# Fitting a minibinder to a ParE toxin

The ParE toxin of a Chitinophaga type II toxin-antitoxin system (parDE) poses a mixed chemical problem. The site spans helices and strands, with nonpolar side chains lying among acidic and basic ones, so a binder has to cover greasy surface without leaving charges or backbone groups buried and unpaired.

Target sequence: MSYTIAYQKVAIEEYELAIDWYAERSEQAAENLVIAIKEKLDLLRTEPDRYRKTYRQFREVALKKYPYSIVYFINEADKMVIITSIYHHKRSPLNKYKKK

Starting minibinder, 94 residues: DEKEELKKIAKRIILRLELLFLSLDKEEAKKFIKKFKKAIKEFAGDPKKFVEVLAEESAKLFHDAYSEADDDNPVFEDGDLEKFFRSIIEKALQ

This is the structural model for those sequences.
């Protein structure tokens, strides 16, 4: 059984900031960031409940070698994984679970 | 020289959109990449037209994926999906 991946707007915006930061410094580091994200999303497509809830319905998984985590929740009824944040570990946690 | 500059711009746009590509199946992603490369070739000298075409095609591709969300799982509010892609693409050209 495979889940559909979708993103809240803020997650896409956070990704864009991260990718721009790495691309200005190292094109290879930016490409490797995408690979690290893809690796975790592929796991979430088949085992989205692998990572425990960290706050209410939200779960998170850290990326290898990057200071970011993917924050998400599962819509089991629609078989969807909703990515709510690509969260930089040094940001204020007050914004981590913000909607929209 | 000019050819290399266009390649850098195109790669930056692809990197910005790559997260969204990861939500697509392989066949949809291939179709989009093909359209993207065609748009670069056709509209490289017209940035406004390039943004318009690419934003419209991106919005069409993702419309069904995001139209299935319910009120408990908002991915995008009722709004212009094309405007959102336009903003992403325009920022990559700056």
């Amino acid at each position: 059984m495979s889940y559909t991946i979708a993103y809240q707007k803020v997650a896409i915006e956070e990704y864009e900031l991260a990718i721009d930061w790495y691309a200005e410094r190292s094109e290879q580091a930016a490409e490797n960031l995408v690979i690290a994200i893809k690796e975790k999303l592929d796991l979430l497509r088949t085992e989205p409940d692998r990572y425990r809830k960290t706050y209410r319905q939200f779960r998170e998984v850290a990326l290898k070698k990057y200071p970011y985590s993917i924050v998400y929740f599962i819509n089991e009824a629609d078989k969807m994984v909703i990515i709510t944040s690509i969260y930089h570990h040094k940001r204020s946690p007050l914004n981590k679970y913000k909607k929209k | 020289d000019e050819k290399e500059e266009l390649k850098k711009i195109a790669k930056r746009i692809i990197l910005r959109l790559e997260l969204l590509f990861l939500s697509l199946d392989k066949e949809e992603a291939k179709k989009f990449i093909k359209k993207f490369k065609k748009a670069i070739k056709e509209f490289a000298g017209d940035p406004k037209k390039f943004v318009e075409v690419l934003a419209e095609e991106s919005a069409k591709l993702f419309h069904d994926a995001y139209s299935e969300a319910d009120d408990d799982n908002p991915v995008f509010e009722d709004g212009d999906l094309e405007k959102f892609f336009r903003s992403i693409i325009e920022k990559a050209l700056q």

All structures and binding outcomes here are computational predictions, and none has been measured. In each round, a script makes substitutions in the baseline, meaning the best design so far. Substitutions always refer to the binder.

## Round 1: R16H

R16H decreases predicted affinity, and the starting design remains the baseline. In binder helix 1, R16 lies against target E16 and forms salt bridges with target E16 and D20. The histidine variant cannot be placed reliably, so its contacts are unknown. A shorter, mostly neutral side chain is probably a poor partner for this acidic patch.

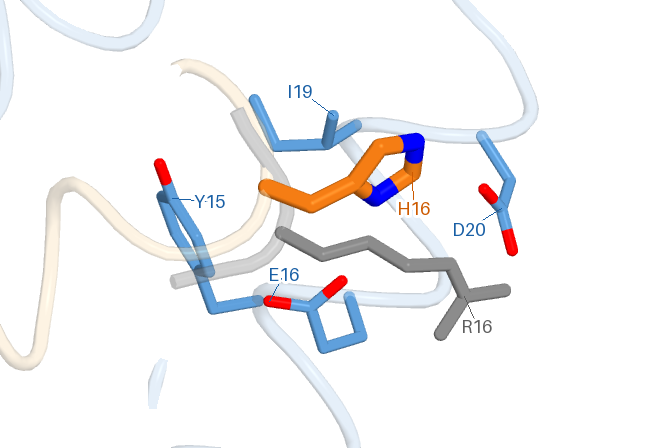
R16H beside target E16 and D20, with the old side chain in gray, the new one in orange and target residues in blue. Dashes in these pictures mark polar contacts in a single prediction; a bond that most other predictions lack is treated as absent in the text.

## Round 2: L19I, A65V, I88L, K91R

Together, L19I, A65V, I88L and K91R increase predicted affinity and give a new baseline. In binder helix 4, R91 forms a salt bridge to target E16 where lysine had no lasting partner, and L88 keeps the contact that isoleucine made with the same glutamate. In helix 1, binder I19 stays against target Y7 and Y15 but trades target I12 and I37 for L41. Binder V65, in helix 3, begins to graze target I5, A6 and M80.

The added salt bridge may help, although binder R16 loses its own to target E16, and no single substitution can be credited.

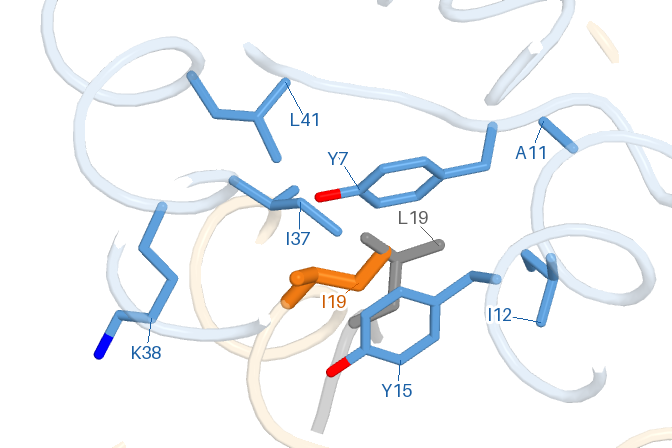
L19I among target Y7, I12, Y15, I37 and L41.

## Round 3: L22M, F76Q

The calculation disfavors L22M with F76Q, and the baseline stands. In binder helix 1, methionine extends the packing of position 22 from target L41 to K38, D42 and R45. In the binder loop, glutamine gives up the contact of F76 with target K9. The binder also settles differently on the target, so the cost could come from either substitution or from that rearrangement.

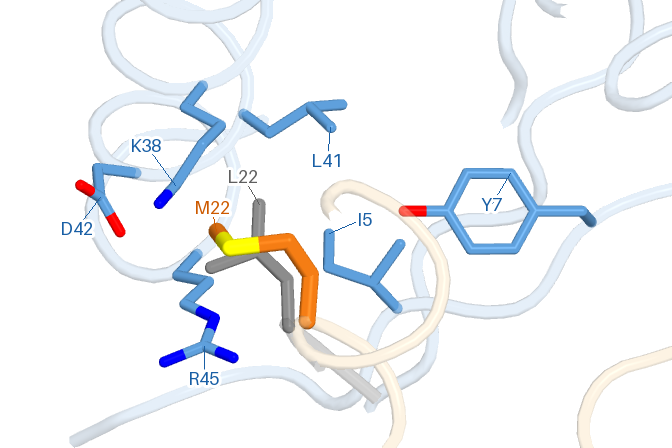
L22M near target K38, L41, D42 and R45.

## Round 4: S23G

S23G is expected to reduce affinity sharply and is set aside. Binder S23, in helix 1, hydrogen-bonds to the backbone of target I5, whereas glycine only brushes target T4 and I5. Binder loop contacts with target F73 and N75 also disappear. The serine hydroxyl probably fastens the helix to the target strand, and glycine's flexibility may loosen the helix as well.

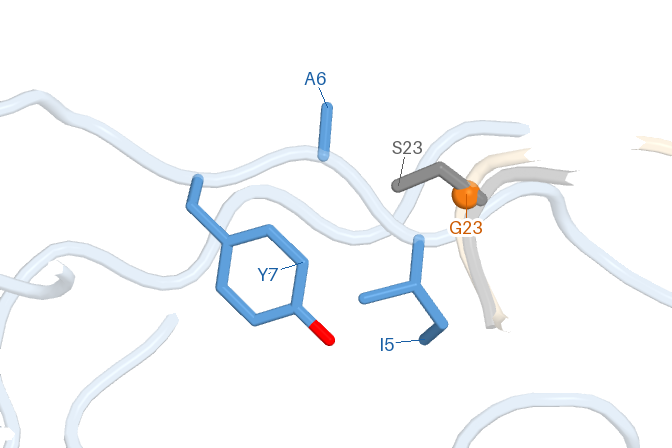
S23G beside target I5, A6 and Y7.

## Round 5: E18K, I19L

Predicted affinity decreases with E18K and I19L, so neither is kept. Binder K18 still touches target V34, but the charge reversal removes the salt bridge to target K38. Binder L19 returns to its original contacts, regaining target I12 and I37 and leaving L41, while binder S23 loses its hydrogen bond. Placing a positive charge near target K38 is a plausible cost, though it is not tested alone.

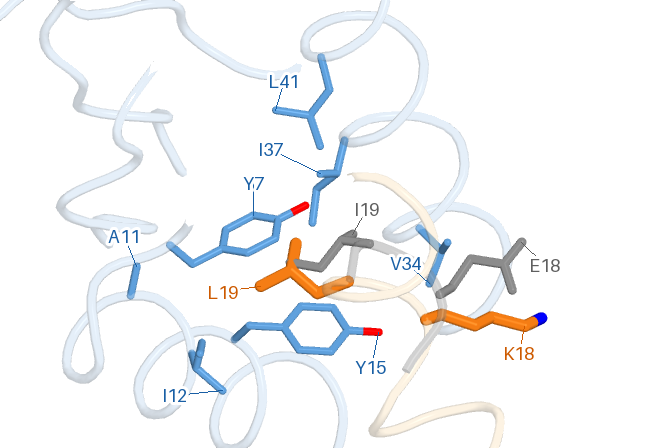
I19L and E18K with target Y7, I12, Y15, V34, I37 and L41.

## Round 6: K11R, I19L, S23R, L24Q

The set K11R, I19L, S23R and L24Q is strongly disfavored by the calculation and is dropped. In the baseline, binder K11 and L24 only skim target E27 and R45, respectively, while binder I19 and S23 hold the target strand at Y7 and I5. The variant yields no dependable model of the complex. Replacing the small, hydrogen-bonded serine with bulky arginine is a reasonable suspect, but there are no new contacts to confirm it.

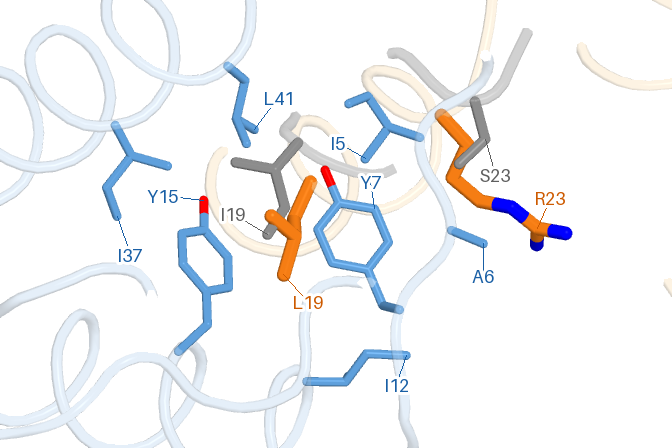
I19L and S23R with target I5, Y7, I12, Y15 and L41.

## Round 7: S23G, V51A, D72I, F84M

Combining S23G, V51A, D72I and F84M greatly decreases predicted affinity, leaving the baseline unchanged. Before substitution, binder loop residue D72 touches target F73 and pairs with target K99, binder F84 covers target I12, and binder V51 makes no regular contact. The variant's position on the target is uncertain. S23G is costly enough alone that little can be inferred about the others.

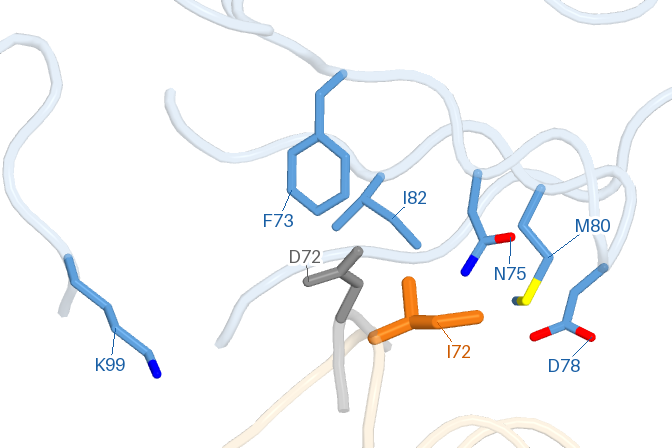
D72I near target F73, N75, D78, M80 and K99.

## Round 8: S23G, Y66V, D72I, G79E

S23G, Y66V, D72I and G79E are together expected to reduce affinity greatly, and the set is discarded. Binder G23 lacks the hydrogen bond to target I5. In the binder loop, V66 loses tyrosine's contacts with target A6 and Y7, I72 loses aspartate's with target F73 and K99, and position 79 stays unengaged. With S23G present again, the loop substitutions cannot be judged individually.

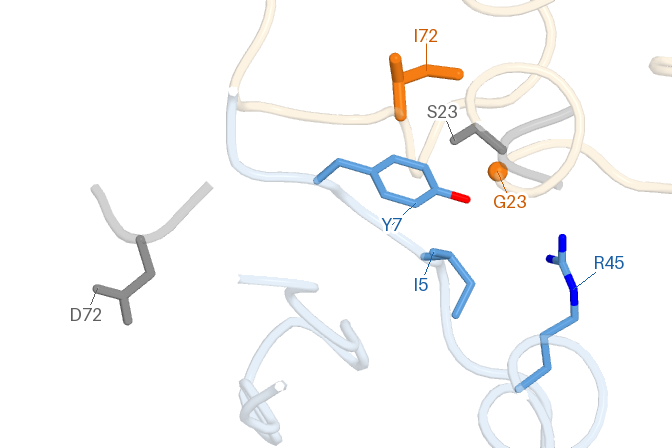
D72I and S23G with target I5, Y7 and R45, the old binder overlaid on the new pose.

## Round 9: A69E

A69E brings a large decrease in predicted affinity and is not retained. Neither alanine nor glutamate at this binder loop position touches the target consistently, so direct contacts do not explain the result. Nearby, hydrogen bonds from binder Y66 to target Y7 and from binder D70 to target N75 are lost. Another negative charge may distort an already acidic loop.

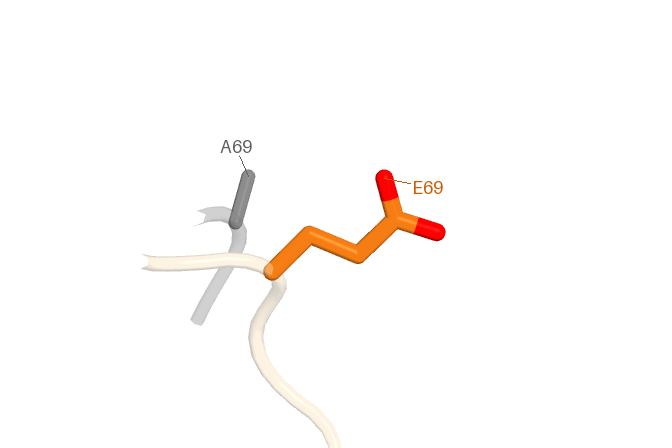
A69E, with the old binder overlaid on the new pose and no target residue near enough to draw.

## Round 10: R16K, D80E

The calculation favors R16K with D80E, and both enter the baseline. Binder K16 keeps arginine's salt bridge to target D20 and also lies against and pairs with target E16. In binder helix 4, E80 forms a salt bridge to target K9 that the shorter aspartate did not make. Binder R12 additionally pairs with target D20. Better charge matching probably underlies the gain, though the share of each substitution is unknown.

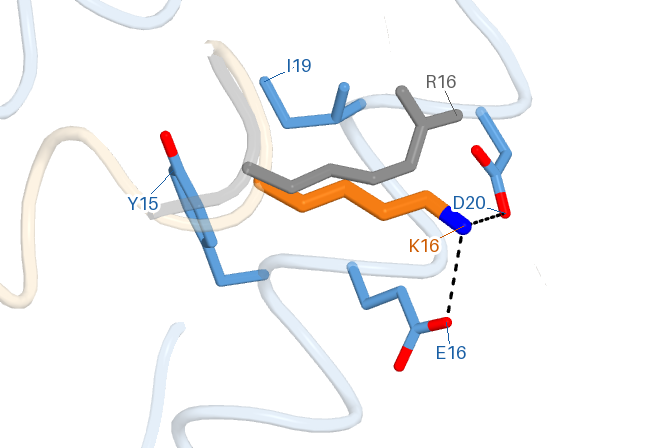
R16K beside target Y15, E16, I19 and D20.

## Round 11: L22V, D72I

L22V with D72I is expected to reduce affinity, so the baseline holds. Binder V22 preserves leucine's contacts with target K38, L41 and R45 and adds target I5. Binder I72 moves from target F73 and K99 to D78 and M80, losing its salt bridge, and neighboring binder N73 loses hydrogen bonds. Either the lost polar contacts or valine's lower helix propensity could be responsible.

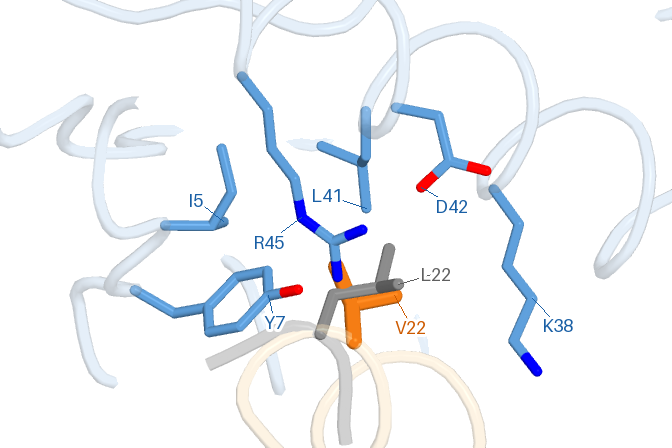
L22V near target I5, K38, L41 and R45.

## Round 12: L15W, P74Q, E80D, F84I

Predicted affinity decreases steeply with L15W, P74Q, E80D and F84I, and none is carried forward. In binder helix 1, tryptophan spreads beyond leucine's contact with target E31 to target I19, E27, A30 and V34. However, binder Q74 leaves proline's seat on target A6, Y7, Q8 and I82 for target K99. Binder D80 loses the salt bridge to target K9, and binder I84 no longer reaches target I12. These losses may outweigh any benefit of the larger ring, whose own effect is unresolved.

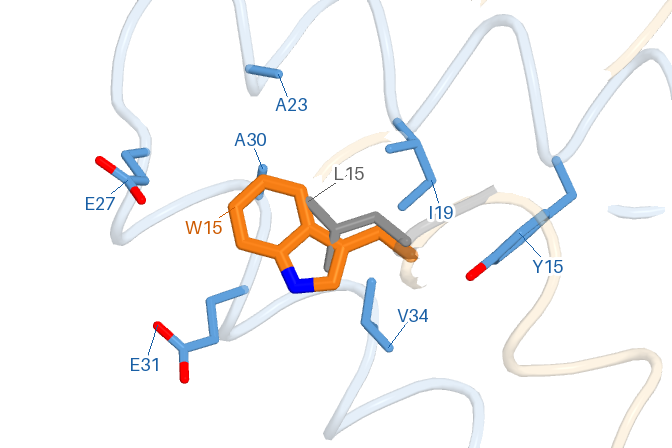
L15W with target Y15, I19, E27, A30, E31 and V34.

## Round 13: S23G

On the updated baseline, S23G is again strongly disfavored by the calculation and is rejected. The hydrogen bond to the target I5 backbone gives way to a faint contact with target R45, and binder I19 comes off target L41. The repeated result supports the idea that this serine positions helix 1.

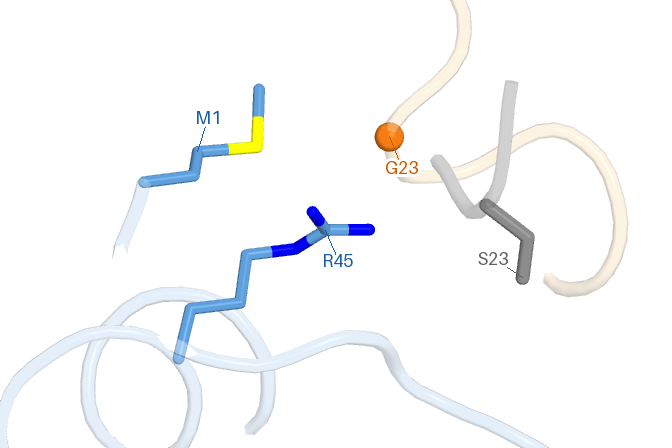
S23G with target M1 and R45, the old binder overlaid on the new pose.

## Round 14: R12S, L22Q

R12S and L22Q jointly decrease predicted affinity and are not adopted. In binder helix 1, serine cannot replace the salt bridge from R12 to target D20. Binder Q22 stays against target K38 and L41 and adds a hydrogen bond to target R45. That bond apparently fails to offset the lost charge pair, the placement of a polar amide beside target L41, or both.

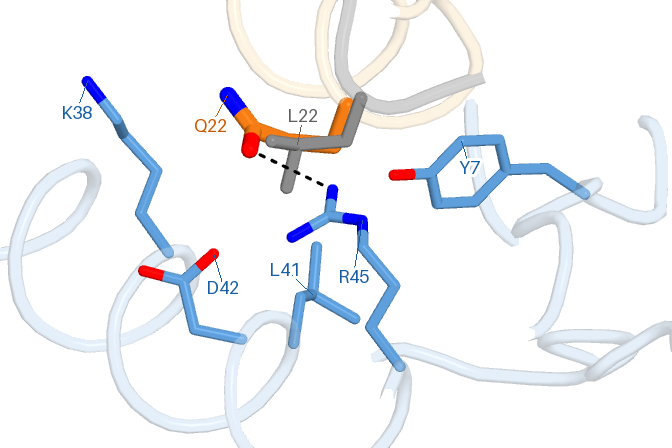
L22Q beside target K38, L41, D42 and R45.

## Round 15: Y66Q

Y66Q is disfavored by the calculation, and the baseline stays. Binder Y66 rests on target A6 and hydrogen-bonds to the backbone of target Y7, whereas glutamine makes only glancing contact with them. Other binder loop contacts, with target F73 and N75, also lapse. Glutamine seems to surrender tyrosine's hold on the strand without an adequate replacement.

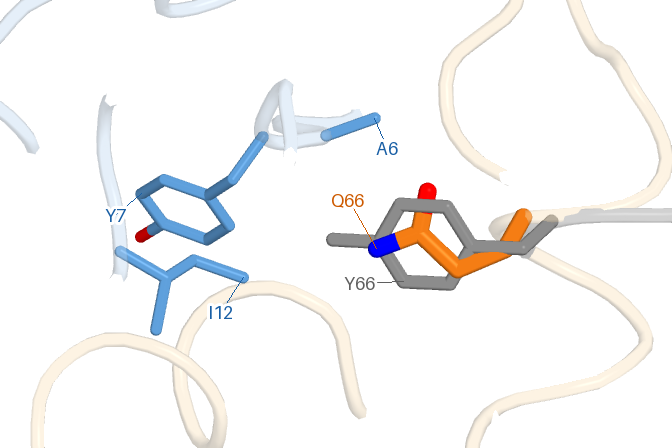
Y66Q near target A6, Y7 and I12.

## Round 16: Y66V

Y66V is expected to enhance affinity and joins the baseline. Valine also gives up tyrosine's contacts, but it settles against target I12, and its binder neighbors V65 and S67 form backbone-to-backbone hydrogen bonds with target Y7. Beta-branched valine suits an extended backbone, which may encourage a strand-like pairing that glutamine does not. In round 8, the accompanying substitutions probably masked this benefit.

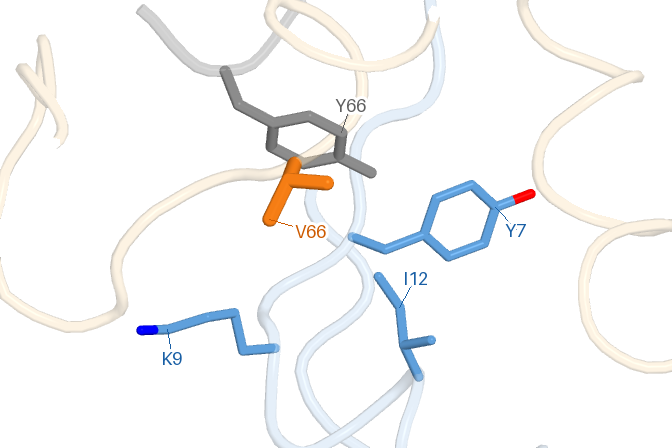
Y66V with target Y7, K9 and I12, the old binder overlaid on the new pose.

## Round 17: R91A

With R91A, predicted affinity decreases markedly, so arginine is retained. The salt bridge from binder helix 4 to target E16 is lost, and alanine scarcely reaches that residue. Because the substitution is made alone, it suggests that this charge pair matters even with binder K16 available to the same glutamate.

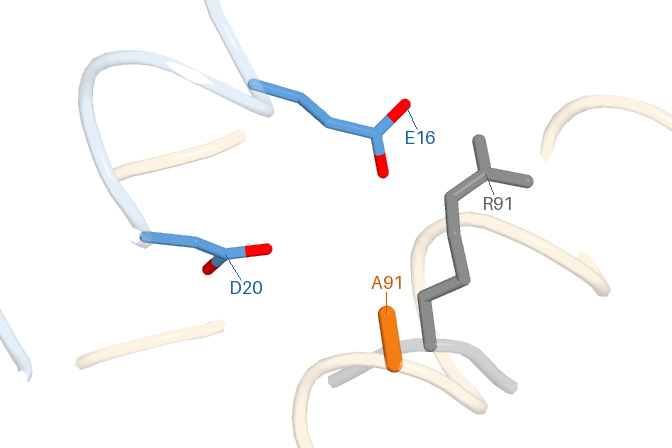
R91A near target E16 and D20.

## Round 18: L22M, D72I

The calculation strongly disfavors L22M with D72I, and the baseline is kept. Binder M22 stays on target L41 and shifts its other packing from target R45 to K38 and D42. Binder I72 touches target F73, where the baseline aspartate has no persistent partner. The binder repositions, and its L20 and V65 lose their contacts with target Y7, including the V65 backbone pairing. This disruption may explain the drop, but it cannot be assigned to either substitution.

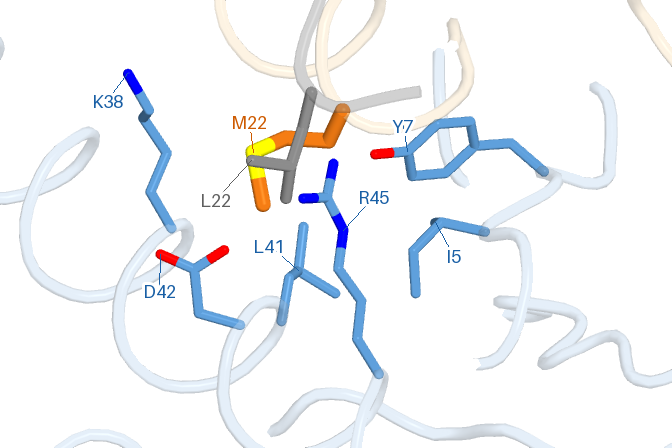
L22M with target Y7, K38, L41, D42 and R45.

## The resulting design

The best design is the baseline from round 16, with predicted affinity far above the start and a confidently modelled interface. It carries R16K, L19I, A65V, Y66V, D80E, I88L and K91R.

Final sequence: DEKEELKKIAKRIILKLEILFLSLDKEEAKKFIKKFKKAIKEFAGDPKKFVEVLAEESAKLFHDVVSEADDDNPVFEDGELEKFFRSLIERALQ

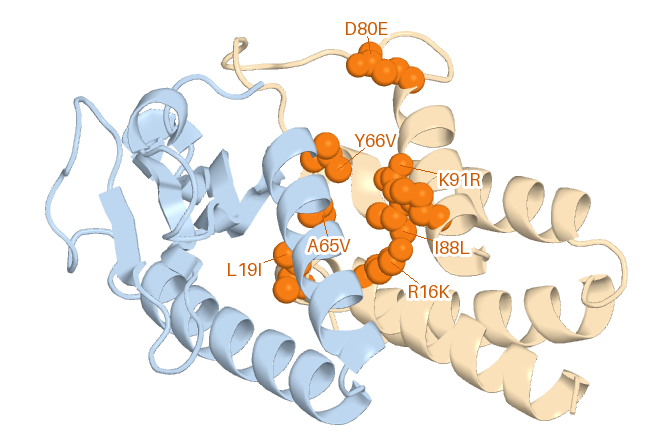
The final complex, with the target in pale blue, the binder in pale orange and side chains that differ from the start as orange spheres.

## What this target wants from a binder

The predictions favor a nonpolar core with matched charges around it. Binder I19, L20 and L22 cover target Y7, I12, Y15 and L41, and binder F84 adds to the cover on target I12. Long, positive side chains at binder positions 12, 16 and 91 meet target E16 and D20, with single substitutions supporting 16 and especially 91. Glutamates at binder positions 18 and 80 answer target K38 and K9, though their evidence comes from combined substitutions.

Along the target strand, the predictions favor serine at binder position 23, bonded to the backbone of target I5, and valine at 66, flanked by residues whose backbones pair with target Y7.

The clearest predicted liabilities in the binder are glycine at 23, glutamate at 69 and alanine at 91, followed by histidine at 16 and glutamine at 66. Replacements of binder L22 and D72 appear only in disfavored combinations, so they warrant caution even when the new side chain touches more of the target.